Scientist: The target is a Nif11 domain-containing protein from Cyanobacteriota.

Target sequence: MLELKSRQLDQSEEETATEASEADLQQRVEELQRADRSLYNLMGMEVWAIAKTMDDIYPGFWHQFMENRRIACKQFMQEKRQAHRSQD

Starting binder: STAALMGLTPEQRRRLARLYRLLIEFLQAFLRTVRRNVEDEEKRRAVVRILELNIERARAAIEYLRAPEPDEEILRRIDDLEGRIREAAERAR

Predicted complex (target, then binder):
Amino acid sequence: MLELKSRQLDQSEEETATEASEADLQQRVEELQRADRSLYNLMGMEVWAIAKTMDDIYPGFWHQFMENRRIACKQFMQEKRQAHRSQD
Amino acid sequence: STAALMGLTPEQRRRLARLYRLLIEFLQAFLRTVRRNVEDEEKRRAVVRILELNIERARAAIEYLRAPEPDEEILRRIDDLEGRIREAAERAR
């Protein structure tokens, strides 16, 4: 009874909840995008700080950090894709 | 510093731990490059030391992110490593 009654009203309640949920969902998506960007920015600043320190002592070190970072990011994305496929 | 490790969701902790593992791979590759190619012994030692300290710091960050609850001992160790890195960098300049 309760489940069937809920299902028959789902479209009307879902439309009202969808409007409030849509605004709430858009805010959640923006928060997730900001959080992801924040983590990558944090790691970028970590690499930059290390590279800058090394470049003050040994010029040219920063460029090698940037190149190795690019290569490792590609490997990380490949490993993430493989892990998802394997664990499904 | 350690403030960036706090207030993260479980998913953010896992993602950041993976990024720190990637950082460690970067630093190990740079260690190999420095040991093979830097001829100035004093500069080589300084750079090697700073890279080693940063690897230790990254490992401690991963330990903190993987701990079931916040561990202040690990945060203190990270702060100590950051201080030792600054000290080593100042000596090398």

All structures and binding effects here are computed rather than measured.

What does L16R/L19M/L23F do in the binder's first helix?

Colleague: It is predicted to be helpful, and this variant becomes the template. The starting binder has no reliable placement on the target. Now R16 lies against target L39 and L42, M19 against those two and M43, and F23 against target E46, V47 and I50. This comparison alone cannot divide the credit.

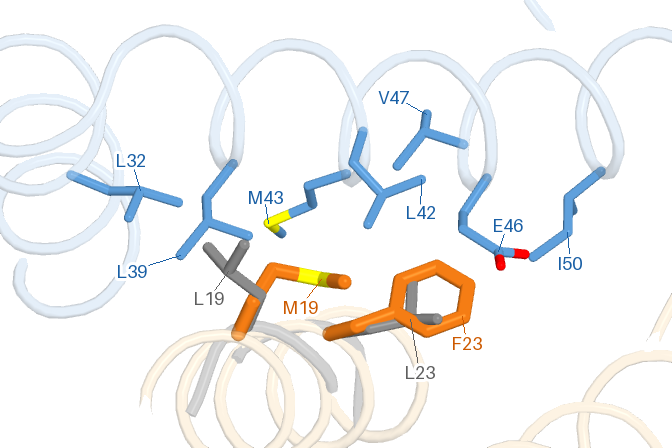
L23F and L19M near target L39, M43 and V47, with the old binder overlaid on the new pose, old side chains gray, new ones orange and target residues blue. Throughout, dashed lines are the polar contacts of just the one model drawn; a bond that most other predictions lack is treated as absent in the text.

Scientist: How does R15Y/R16K/F30L, in the same helix, compare with that template?

Colleague: The modelled interaction gets weaker, and the placement becomes uncertain. In the template, R15 forms a salt bridge with target D36, R16 meets target L39 and L42, and F30 rests on target F61 and F65. Losing the charge pair or the aromatic packing could matter, as could reshaping position 16.

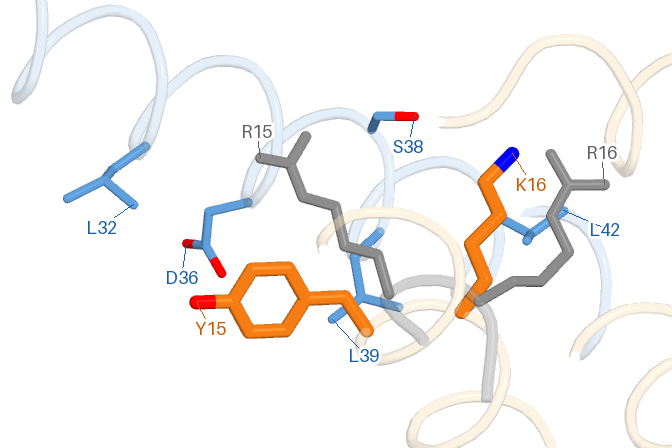
R15Y and R16K beside target D36, L39 and L42.

Scientist: What if M19L alone restores the starting leucine?

Colleague: That is disfavored by the calculation. M19 touches target L39, L42 and M43, whereas the leucine variant has no dependable pose. Both side chains are hydrophobic, so I infer that this patch suits methionine's flexible, unbranched shape.

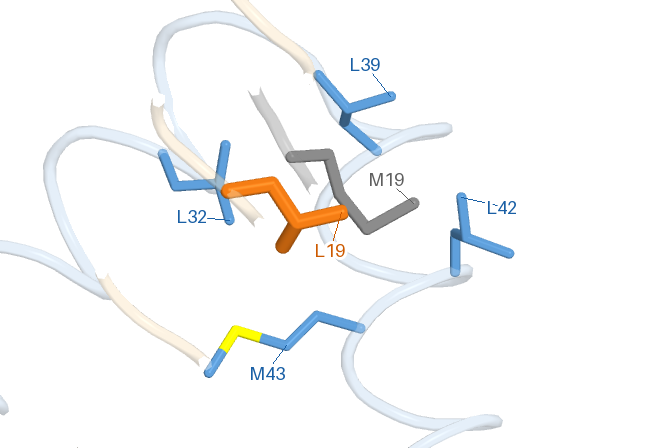
M19L with target L32, L39, L42 and M43.

Scientist: And restoring leucine with F23L?

Colleague: It is predicted to be harmless, with no real gain, so the template keeps F23. The ring covers target E46, V47 and I50, while leucine reaches only E46. That extra coverage appears dispensable here.

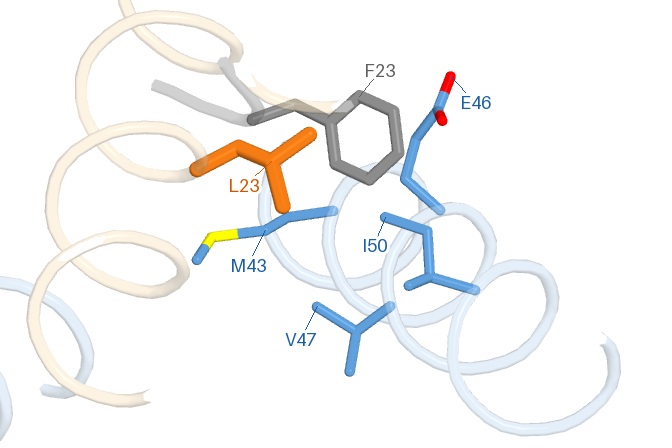
F23L beside target E46, V47 and I50.

Scientist: What about F26E/I50S, spanning the binder's first and second helices?

Colleague: The calculation strongly disfavors it. Binder F26 sits against target V47, and binder I50 against target T53 and M54. With both made polar, no convincing pose remains. Burying a charge and shrinking a hydrophobic contact could each be costly, but their effects are not separated.

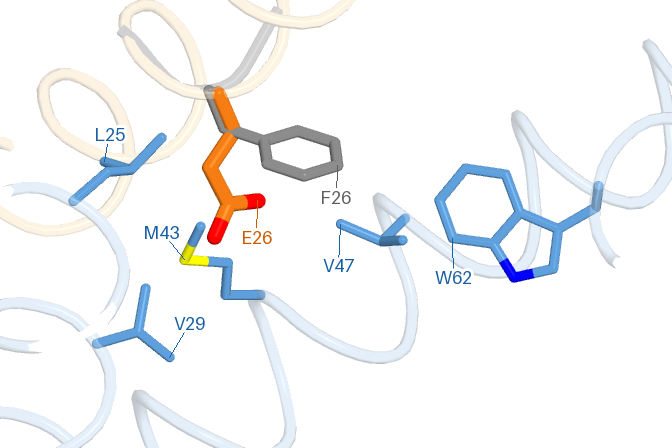
F26E overlaid on the template pose, near target M43, V47 and W62.

Scientist: How does R16I/K43W fare?

Colleague: It is predicted to be harmful. The template's R16 leans on target L39 and L42, and its K43, in the second helix, on target Y58. The variant cannot be placed with confidence. Arginine and lysine can pack through their flexible carbon chains while leaving their charges in water, which the replacements may not mimic.

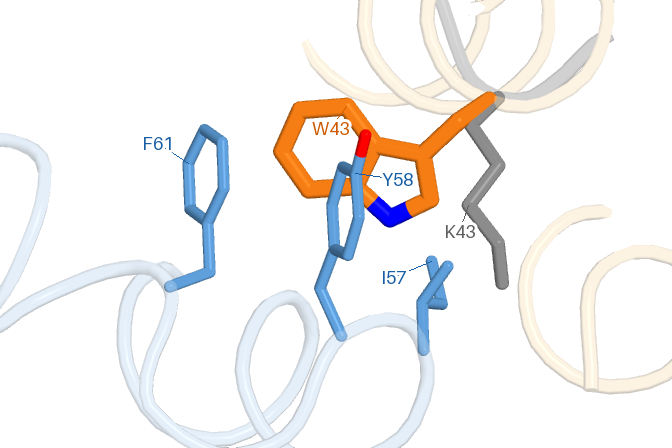
K43W on the template pose, with target I57, Y58 and F61.

Scientist: What happens with Y20R/F26A/N54I?

Colleague: The modelled interaction gets much weaker, with no settled arrangement. In the template, Y20 hydrogen-bonds to target E46, F26 contacts target V47, and N54 contacts target I50 from the second helix. Arginine could in principle pair with glutamate, but that possibility does not rescue this combination.

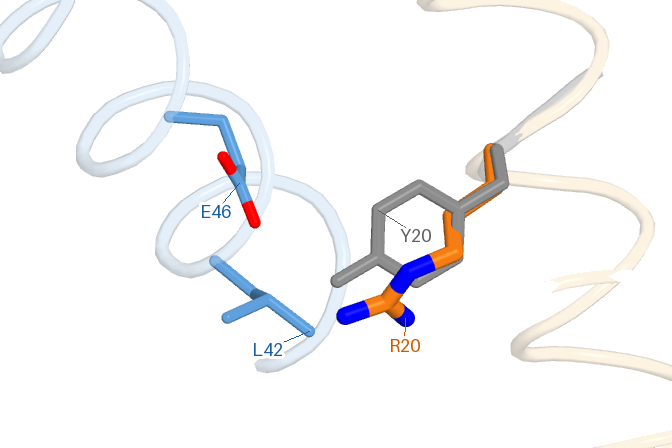
Y20R on the template pose, near target L42 and E46.

Scientist: And Y20N/E25Y, both in the first helix?

Colleague: That pair is predicted to be very harmful, leaving the pose unresolved. Asparagine may be too short to reproduce Y20's hydrogen bond to target E46, and tyrosine lacks the charge for E25's salt bridge with target R28. Either loss could contribute.

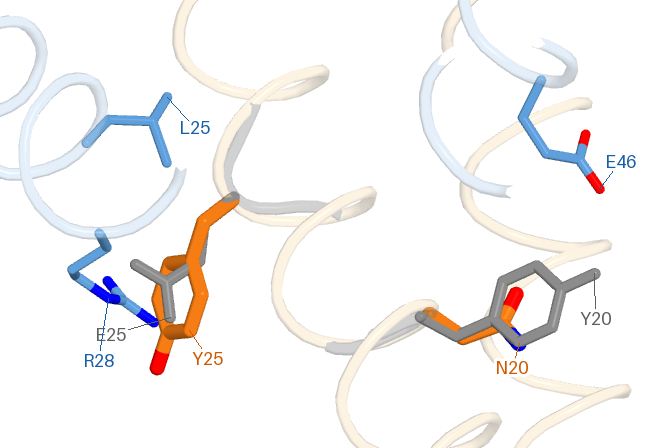
E25Y and Y20N on the template pose, with target L25, R28 and E46.

Scientist: What does Y20F/F26A/E69D do?

Colleague: It is heavily disfavored by the calculation, and no reliable pose emerges. Y20F removes the hydroxyl available to target E46, while F26A removes most of the side chain facing target V47. Binder E69 lies in a loop without consistent target contact, so the other two substitutions are likelier causes.

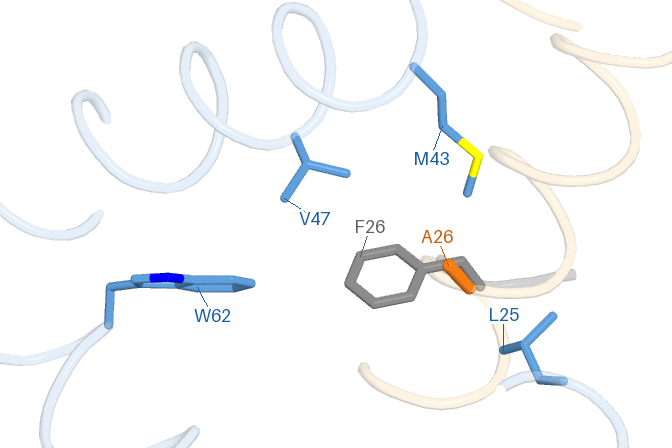
F26A on the template pose, near target L25, M43, V47 and W62.

Scientist: What about F30Q alone?

Colleague: The modelled interaction gets weaker. F30 nestles against target F61 and F65, and with glutamine the binder's position becomes uncertain. A polar amide is probably a poor replacement among these rings. The earlier variant containing F30L also fits a preference for an aromatic residue.

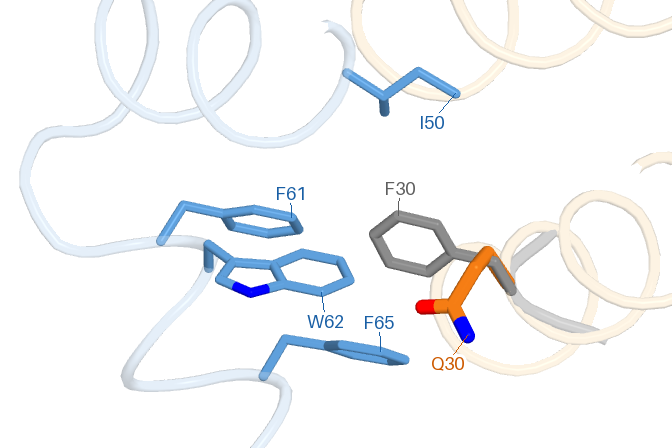
F30Q on the template pose, with target F61, W62 and F65.

Scientist: How does N54M fare in the second helix?

Colleague: It is predicted to be very harmful. N54 rests against target I50, yet methionine gives no trustworthy placement despite being more hydrophobic. The contact alone does not explain this.

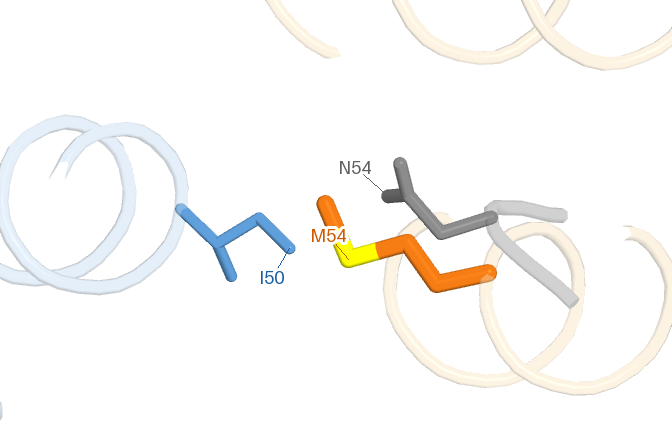
N54M beside target I50.

Scientist: And A92L, in the third helix?

Colleague: The calculation disfavors it strongly. A92 touches target I57, and the leucine variant lacks a clear pose. There may be room here for a methyl group but little more.

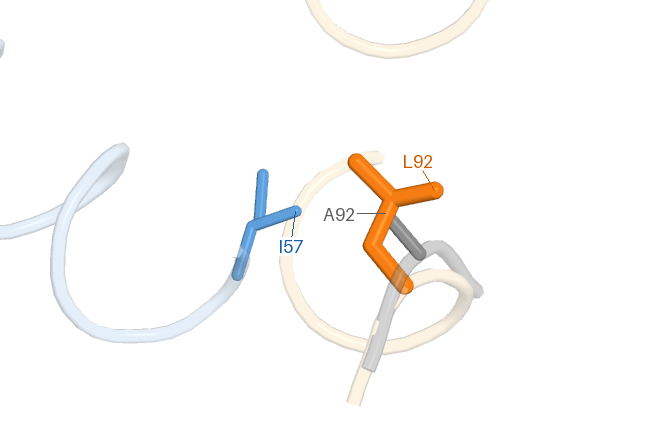
A92L on the template pose, beside target I57.

Scientist: What does F26I do?

Colleague: The modelled interaction gets much stronger, and I26 joins the template. Where phenylalanine meets target V47, isoleucine meets both M43 and V47. Binder F30 also gains target V47, and binder T33 and V34 gain target F61, although binder K43 loses target Y58 and binder I50 loses target M54. A more compact hydrophobic side chain may let the first helix seat better, while retaining nonpolar bulk that alanine and glutamate lack.

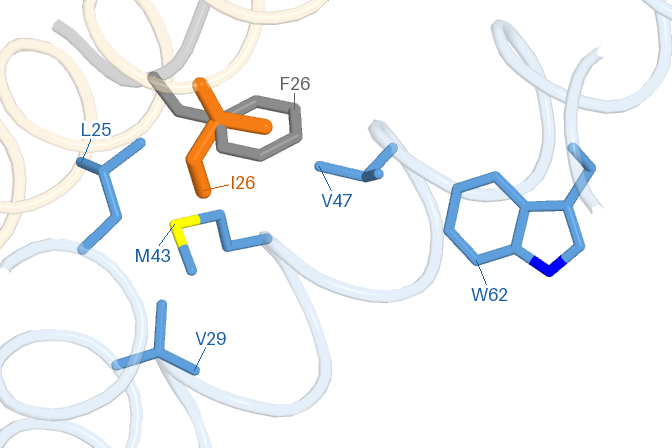
F26I among target L25, V29, M43, V47 and W62.

Scientist: How about L22M, one helical turn away?

Colleague: It is predicted to be very harmful relative to the updated template. L22 fits against target R28, V29 and M43, and methionine leaves the placement in doubt. This site may need leucine's branched shape. Position 19 shows the opposite preference, so these similar residues are not freely interchangeable.

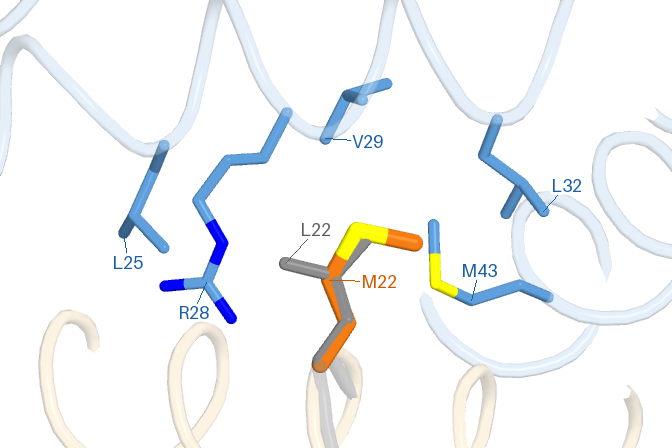
L22M on the template pose, near target R28, V29 and M43.

Scientist: What happens with V47M/A89T, in the binder's second and third helices?

Colleague: The pair is favored by the calculation, and both substitutions enter the template. Binder V47 contacts target M54 and I57; methionine keeps those and extends to Y58 and F61. Binder position 89 only grazes target T53 either way. Elsewhere, binder T33 gains contact with target Q64 and a hydrogen bond to target N68, and binder R36 reaches N68 too, while binder F30 loses target M54. Methionine's reach is a plausible explanation, but neither substitution is tested alone.

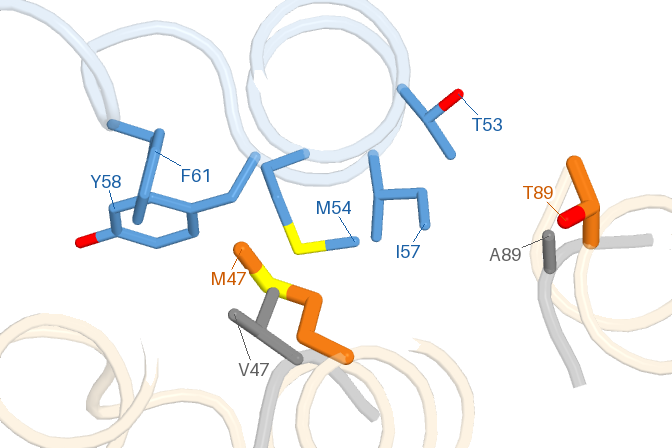
V47M and A89T with target T53, M54, I57, Y58 and F61.

Scientist: And L27R, back in the first helix?

Colleague: The modelled interaction gets weaker, so L27 stays. Leucine sits against target I50, whereas arginine only skims target E46, V47 and I50 and makes no salt bridge. Binder I26 also loses target M43, and binder F30 loses target V47, suggesting that the charged side chain disturbs neighboring hydrophobic packing.

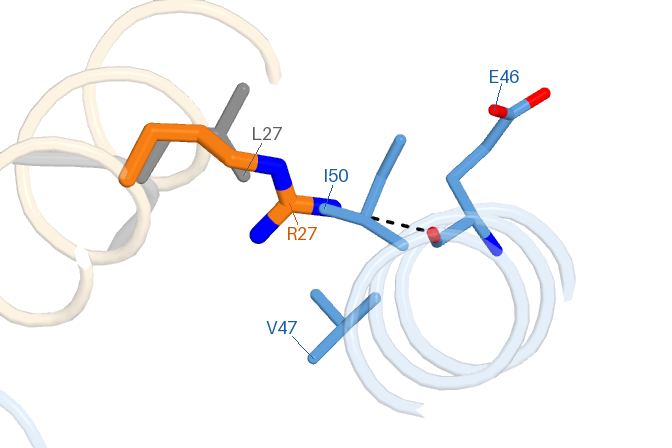
L27R near target E46, V47 and I50.

Scientist: What does R15M do?

Colleague: It is predicted to be harmless but no improvement, and the template keeps R15. The salt bridge with target D36 gives way to glancing contacts with target L32, A35, D36 and L39. Binder R18 gains a salt bridge with target E31, while binder R36 loses target N68 and binder N37 loses its hydrogen bond to target Q64. These changes may roughly cancel.

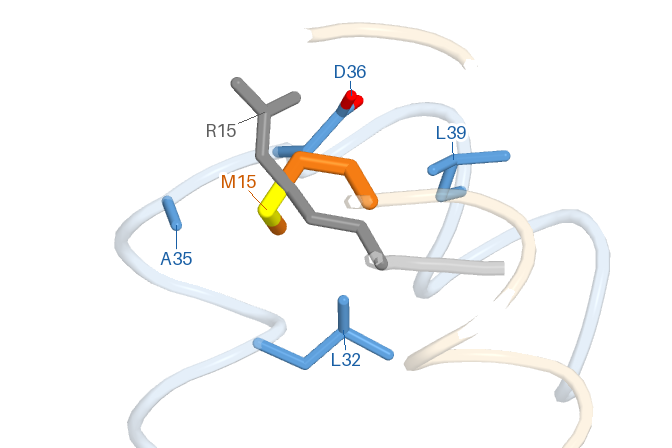
R15M beside target L32, A35, D36 and L39.

Scientist: Which design is best overall?

Colleague: The template carrying L16R/L19M/L23F/F26I/V47M/A89T. The calculation strongly favors it over the start and gives it a confident interface.

Final sequence: STAALMGLTPEQRRRRARMYRLFIEILQAFLRTVRRNVEDEEKRRAMVRILELNIERARAAIEYLRAPEPDEEILRRIDDLEGRIREATERAR

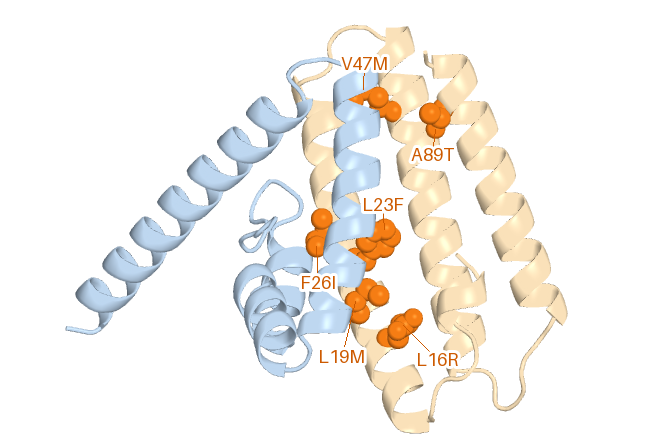
The final complex, with the target pale blue, the binder pale orange and side chains that differ from the start as orange spheres.

Scientist: What does this target want from a binder?

Colleague: The predictions favor a first helix with a carefully shaped hydrophobic face: flexible M19 against target L39 and M43, branched L22 against target V29 and M43, compact I26 against target M43 and V47, L27 against target I50, and aromatic F30 among target F61, W62 and F65. From the second helix, M47 extends that surface across target M54, I57, Y58 and F61, though its support comes from a paired substitution.

Around this core, the favored design pairs binder E25, R57 and R93 with target R28, E46 and D56 respectively, and binder T33 and N37 hydrogen-bond to target N68. None of those polar positions is varied alone. Binder positions 15 and 23 appear more forgiving, accepting methionine and leucine respectively.

The predictions argue against polar or charged residues in the hydrophobic face, swapping leucine and methionine at binder positions 19 and 22, and replacing N54 or A92 with larger hydrophobic residues. They also support retaining R16 and Y20, though only through combined substitutions. For predicted binding, the fit of each side chain seems to matter more than added bulk.